Editing a nanobody against an Mrr-like N-terminal domain protein

The target was a restriction system Mrr-like N-terminal domain-containing protein from Nitrobacteraceae.

Target sequence: MKFVADRPYAKPEAAAKRLLEYALAIEDSQNRIHVEKVNCPFLFQDKASPAEYGAGIKWLIAEGLIQMHESGGHFTLTEKAKQNVC

Starting nanobody, numbered sequentially along the chain: QLQLQESGPGLVKPSETLSLTCTVSGGSVTATGVRWGWIRQPPGKGLEWIGHIDHSGRTDYNPSLENRVTISVDTSKNQFSLKLSSVTAADTAVYYCARARKSDDDGYYYYFDYRGQGTLVTVSS

The two are predicted to dock like this:
Amino acid sequence: MKFVADRPYAKPEAAAKRLLEYALAIEDSQNRIHVEKVNCPFLFQDKASPAEYGAGIKWLIAEGLIQMHESGGHFTLTEKAKQNVC
Amino acid sequence: QLQLQESGPGLVKPSETLSLTCTVSGGSVTATGVRWGWIRQPPGKGLEWIGHIDHSGRTDYNPSLENRVTISVDTSKNQFSLKLSSVTAADTAVYYCARARKSDDDGYYYYFDYRGQGTLVTVSS
Repeated sequence: MKFVADRPYAKPEAAAKRLLEYALAIEDSQNRIHVEKVNCPFLFQDKASPAEYGAGIKWLIAEGLIQMHESGGHFTLTEKAKQNVC
Repeated sequence: QLQLQESGPGLVKPSETLSLTCTVSGGSVTATGVRWGWIRQPPGKGLEWIGHIDHSGRTDYNPSLENRVTISVDTSKNQFSLKLSSVTAADTAVYYCARARKSDDDGYYYYFDYRGQGTLVTVSS
């Protein structure tokens, strides 16, 4: 038994913060972020779940940090998200 | 159940075209609500999304690569493919095919739910 593991992104805010880290690190020449650029490392490198991703995305939308395109395929960072970086 | 398997040459010469195929089993490339994508990871670097194609043949590509990338689907073989033209050593990476699906509950987002095991492609003389 090597650890009693919690899922570090089980809470929506924790998932959202991680996803925002990925989004802010992307070179943003067009300010449009394809969802694959954040869900790929979150799911495959961080080993988070699809449910955790969905909760994080919904939290970011609800907090006004991203605007998701109606297609669900890409989003933009809002000024609130950019001003919260530090 | 769903399985994705990359295939293609592991070695490509500079300036030539890298060509890979993903064979889909346990599902159909014509399924709606999904996108069939390509991802790569250069040695010692993070994952990079390349692009995707959907059931209707519509594509979207990473802007950093879009002038060199073509993704296509072959419904008769249940496969989708990647071509990356004019390769250099910087294109050496492990390449993965993947499926993304639209969320069931509100449709606000796509997320990857399956990935192949990956294939190393080396660009070298």

Every structure and outcome below reflects how a prediction model saw the interface, and none was measured in a lab.

The first variant was Y61→Q/K102→T. The binder's Y61, in CDR2, grazed target H34, and K102, in CDR3, grazed target S71. The pair scored below the starting design, which remained the current lead. The model could not place the variant reliably, and such faint original contacts did not explain why.

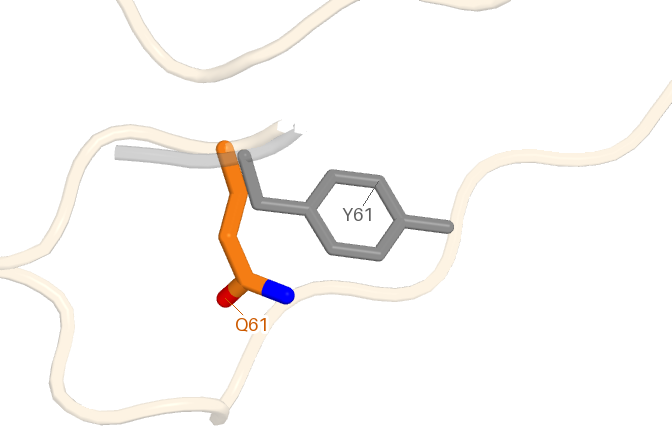
Y61→Q, with the old side chain gray and the new one orange; target residues, blue in close-ups, were too distant to draw. These views use one predicted model apiece and draw its polar contacts as dashes; the discussion ignores those that don't recur across predictions.

G107→T/F112→A changed CDR3, where G107 had no lasting contact and F112 rested against target E36, N39, C40 and F44. Predicted affinity fell sharply, and the edits were dropped. No dependable pose emerged. Alanine may have left that helical surface uncovered, or threonine may have blocked a backbone turn that glycine allowed.

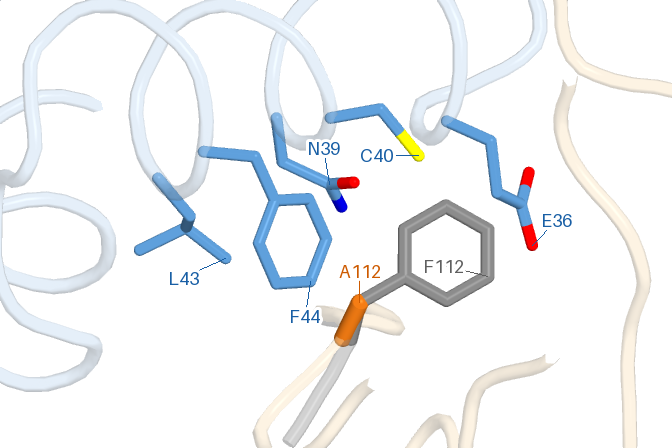
F112→A beside target E36, N39, C40, L43 and F44.

F112→P replaced the same phenylalanine, with its contacts to target E36, N39, C40 and F44, as a single edit. Predicted binding was much stronger, and this variant became the current lead. Proline sat against target N39, L43 and F44, while the binder's L47 lost contact with target C40. A large aromatic ring was evidently unnecessary. Proline probably supplied a compact nonpolar surface while restraining the end of CDR3.

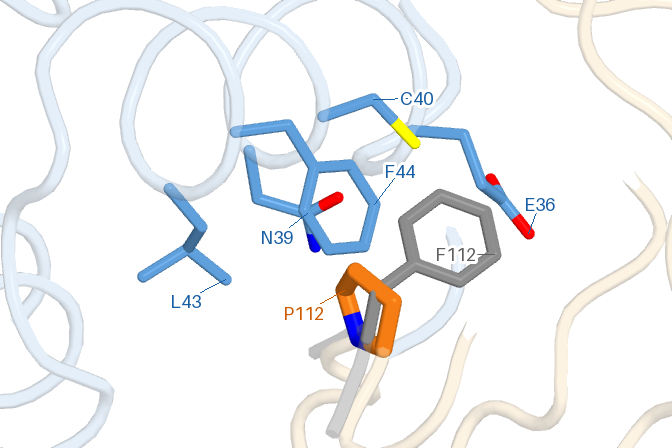
F112→P with target E36, N39, C40, L43 and F44.

Next came D106→Y/Y111→M in CDR3. D106 formed a salt bridge with target K58, and Y111 lay against target P50 and Y53. The variant scored far below the current lead and was set aside. Y106 touched target G54, and M111 reached target L43 as well as P50 and Y53. Elsewhere, binder W49 and Y109 lost their respective contacts with target K37 and G54, and binder Y110 lost its backbone hydrogen bond to target G72. The loop may have shifted, though neither edit could be blamed separately.

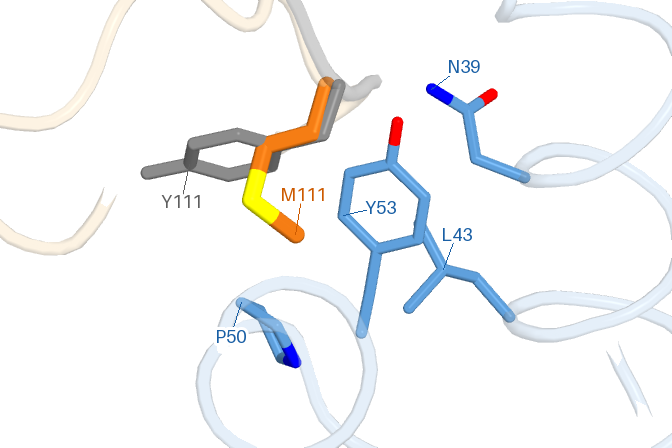
Y111→M among target N39, L43, P50 and Y53.

Y108→N altered a CDR3 tyrosine that only brushed target G72. The edit was predicted to be harmless but brought no gain, so Y108 stayed. Asparagine made a hydrogen bond to the backbone of target E70. At the edge of an interface, such a bond may do little more than replace one with water.

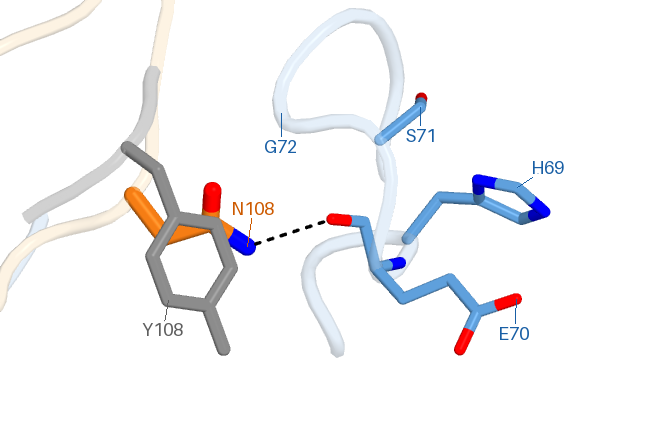
Y108→N near target H69, E70, S71 and G72.

D106→Q/Y111→F replaced the aspartate paired with target K58 and the tyrosine lying on target P50 and Y53. It underperformed in silico and was not kept. Glutamine touched K58 and hydrogen-bonded to it, while phenylalanine preserved the ring's contacts. Trading a charge pair for a neutral bond could have been the cost, as could removing the tyrosine hydroxyl.

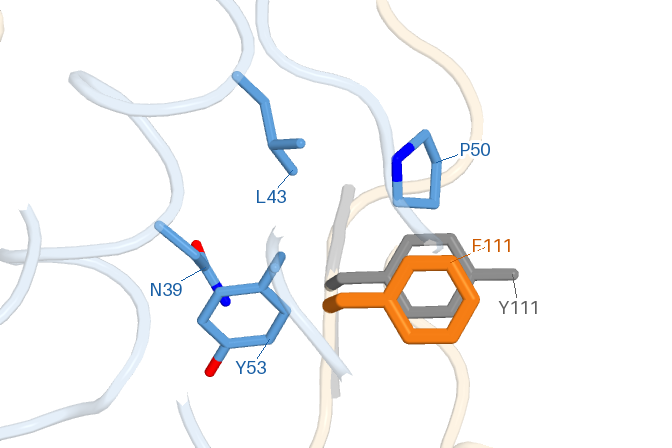
Y111→F with target N39, L43, P50 and Y53.

R35→V/Y110→N spanned CDR1 and CDR3. R35 made glancing contact with target E36 and G73, and the backbone of Y110 hydrogen-bonded to target N39 and the backbone of G72. Predicted binding was much weaker, leaving the current lead in place. The variant's placement was uncertain. Asparagine could in principle make the same backbone bonds, so the tyrosine ring may have supported the loop, or arginine's charge may have mattered near the acidic E36.

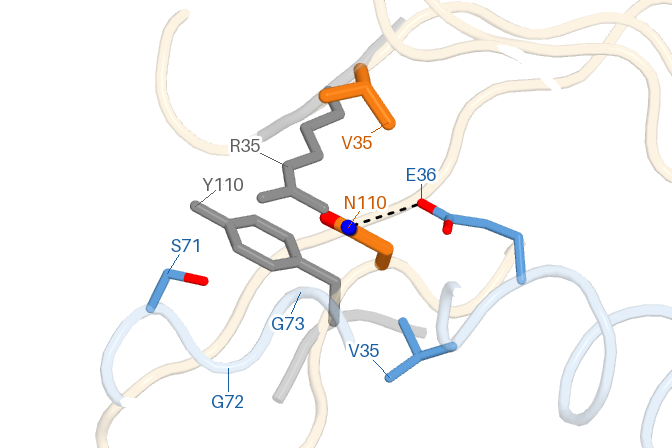
R35→V and Y110→N with target V35, E36, S71, G72 and G73.

In Y109→N/P112→K, the outgoing CDR3 tyrosine contacted target Y53 and G54, and the proline contacted target N39, L43 and F44. The pair was predicted to be very harmful and was discarded. The model settled on no trustworthy arrangement. Both edits put polar groups against largely nonpolar surface, which probably suited it poorly.

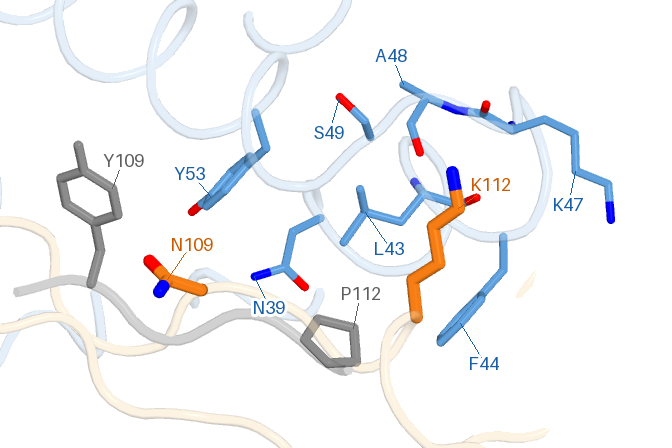
Y109→N and P112→K with nearby target residues, including N39, L43, F44 and Y53.

Y108→G removed the CDR3 side chain that skimmed target G72. Predicted affinity fell, and the current lead was unchanged. Glycine lightly touched target S71 and G72, and binder K102 gained a hydrogen bond to the S71 backbone. These contacts did not account for the decline, although added loop flexibility might have.

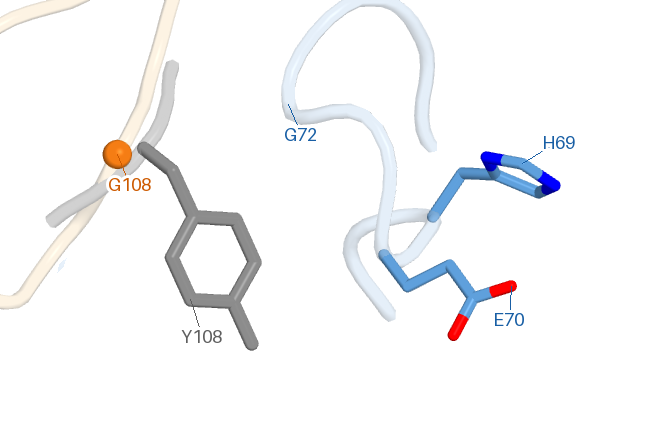
Y108→G beside target H69, E70 and G72.

D60→P/Y61→R changed neighbours in CDR2. D60 lay against target H34 and hydrogen-bonded to it, while Y61 only just reached it. This variant scored below the current lead and went no further. Neither new residue held a contact with the target. Losing the H34 interaction was a likely cause, though proline could also have distorted the local backbone.

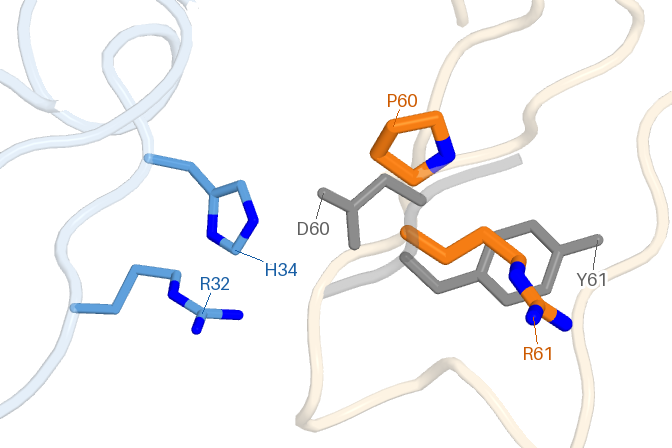
D60→P and Y61→R near target R32 and H34.

Y110→Q/Y111→V replaced adjacent CDR3 tyrosines. Y110 bonded through its backbone to target N39 and G72, and Y111 leaned on target P50 and Y53. The variant underperformed by a wide margin in silico and was dropped. All those contacts persisted, and binder L47 regained target C40, so the contact pattern offered no explanation. The smaller side chains may have buried less surface or braced the loop less well.

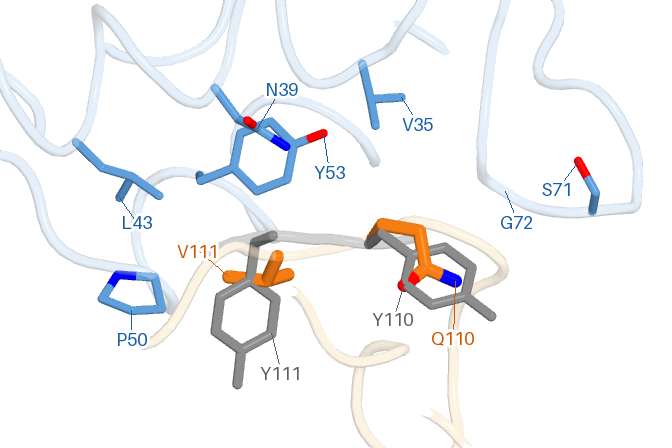
Y110→Q and Y111→V with target residues including N39, P50, Y53 and G72.

R101→K/D106→I edited a CDR3 arginine with no persistent target contact and the aspartate bridged to target K58. Predicted affinity rose, and both edits entered the current lead. K101 also stayed off the target, while I106 settled against target P50 and A51 in place of the salt bridge. Binder K102 gained a hydrogen bond to the target S71 backbone, and the Y110 backbone gained one to target Y53. Binder Y109 exchanged target G54 for I61, and P112 let go of target N39. Nonpolar packing at 106 may have reseated the loop, but this pair did not isolate it.

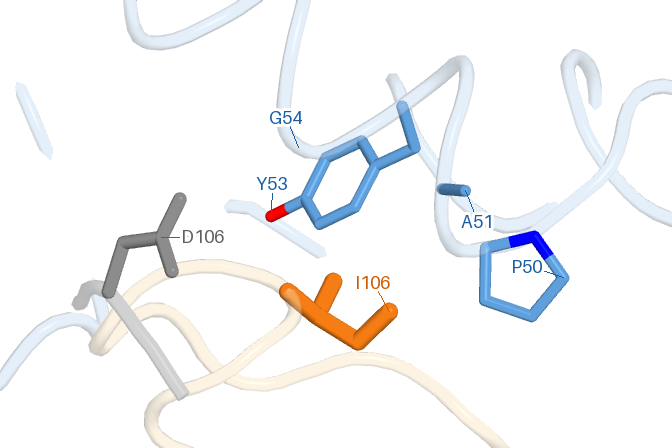
D106→I with target P50, A51, Y53 and G54.

Y109→L changed a CDR3 ring that now lay across target Y53, I57, K58, I61 and M68. It scored far below the current lead, so tyrosine was retained. Leucine kept Y53, I57 and M68 but missed K58 and I61. Although binder Y111 picked up target L43, I106 lost target A51, and the Y110 backbone lost its bonds to target Y53 and G72. Hydrophobicity alone seemed insufficient: the longer, flat tyrosine probably also held the neighbouring backbone in position.

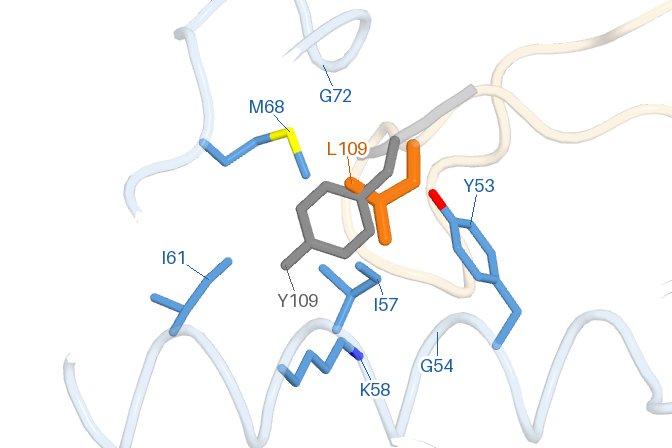
Y109→L among target Y53, G54, I57, K58, I61, M68 and G72.

A100→S/Y108→G involved a CDR3 alanine without a stable target contact and the tyrosine at the fringe of target S71 and G72. The variant outperformed the current lead in silico and replaced it. Serine made no steady contact either, and glycine still only grazed S71 and G72, leaving the gain unexplained by contacts. Since Y108→G alone had been unfavourable earlier, the difference could have come from S100 or from the loop now carrying K101 and I106.

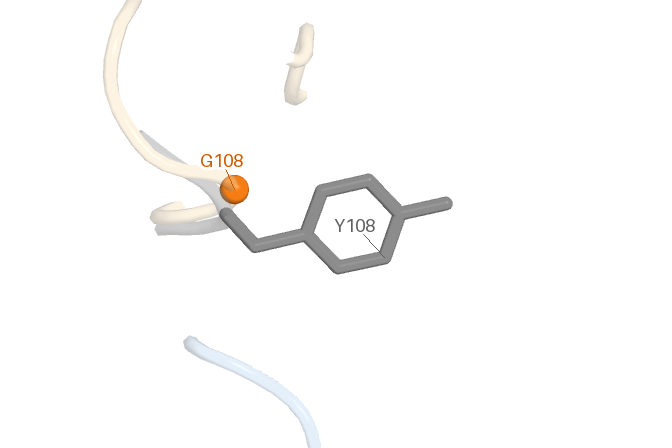
Y108→G, with no target residue near enough to draw.

H52→T/I106→F replaced a CDR2 histidine hydrogen-bonded to target E36 and the CDR3 isoleucine, by now against target P50 and Y53. Predicted affinity fell steeply, and neither edit was kept. Threonine scarcely reached E36, which formed a salt bridge with binder R35 instead. Phenylalanine touched target P50 and A51, while binder Y109 lost target Y53 and K58. The missing histidine bond, crowding of Y109 by the bulkier ring, or both could have been responsible.

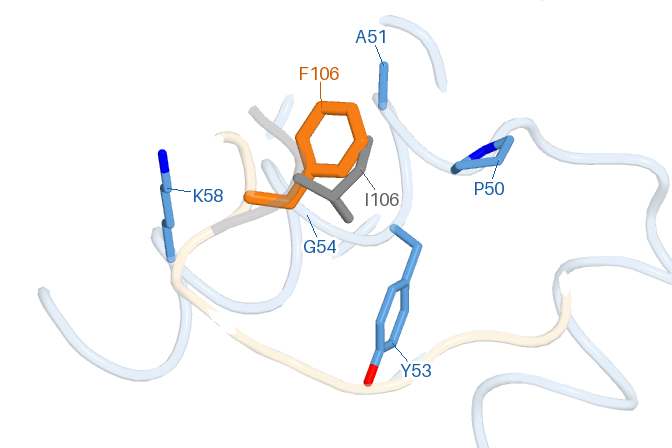
I106→F beside target P50, A51, Y53, G54 and K58.

I106→D put the original aspartate in place of the isoleucine contacting target P50 and Y53. Predicted binding was far weaker, and I106 stayed. Aspartate found no steady partner, not even target K58, and the binder's Y110 backbone lost its bond to target Y53. This single edit showed that isoleucine mattered in this version of the loop, probably through nonpolar packing that also positioned Y110.

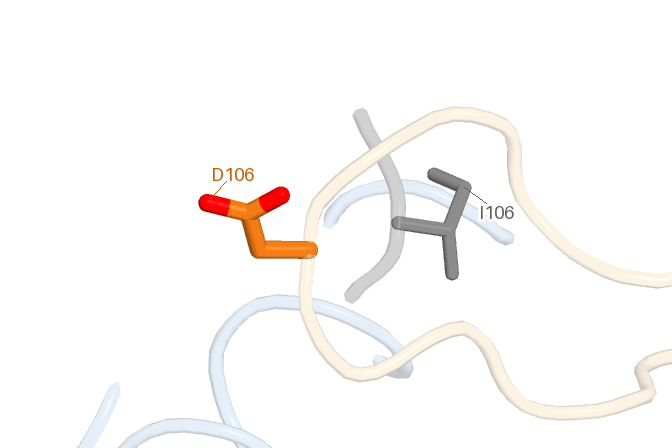
I106→D, with no target residue within drawing distance.

The best design overall carried A100→S/R101→K/D106→I/Y108→G/F112→P. It scored far above the starting design, and its interface was predicted with confidence.

Final sequence: QLQLQESGPGLVKPSETLSLTCTVSGGSVTATGVRWGWIRQPPGKGLEWIGHIDHSGRTDYNPSLENRVTISVDTSKNQFSLKLSSVTAADTAVYYCARSKKSDDIGGYYYPDYRGQGTLVTVSS

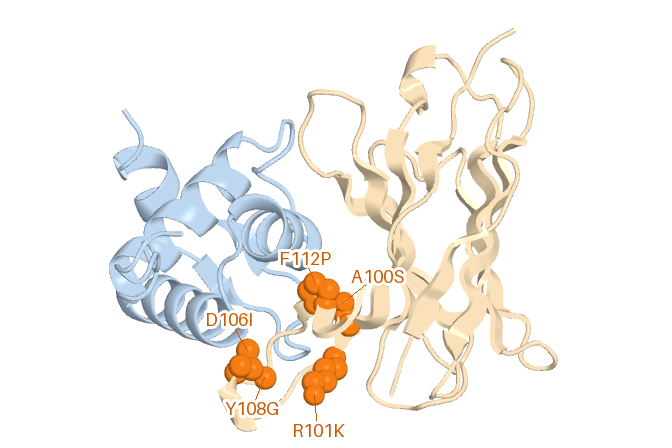
The whole final complex, with the target pale blue, the binder pale orange and side chains that differ from the start as orange spheres.

Against this target, the predictions favoured a CDR3 that laid nonpolar side chains along the helices. The best-supported choices were proline at binder position 112 against target L43 and F44, isoleucine at 106 against target P50 and Y53, and tyrosine at 109 across target Y53, I57, K58, I61 and M68. They also favoured keeping binder Y110, whose backbone bonded to target N39, Y53 and G72, and Y111, which lay on target P50 and Y53, although these were only edited in pairs.

Outside CDR3, paired edits likewise supported retaining binder R35, H52 as a hydrogen-bond partner for target E36, and the acidic D60, which ended beside target H34 and salt-bridged to R32. In the binder's framework, I39, L47 and R115 gathered around target F44, W49 covered target H34, E36 and K37, and N62 bonded to K37, but none of these was varied.

The predictions disfavoured aspartate at 106 in the final loop, leucine at 109, and variants that loosened the Y110 backbone bonds. Alanine and lysine at 112 also fared poorly, each alongside another edit, while glycine at 108 was favoured only in combination. An extra hydrogen bond at the rim was not enough to improve predicted binding, and a well-seated CDR3 appeared to count for more.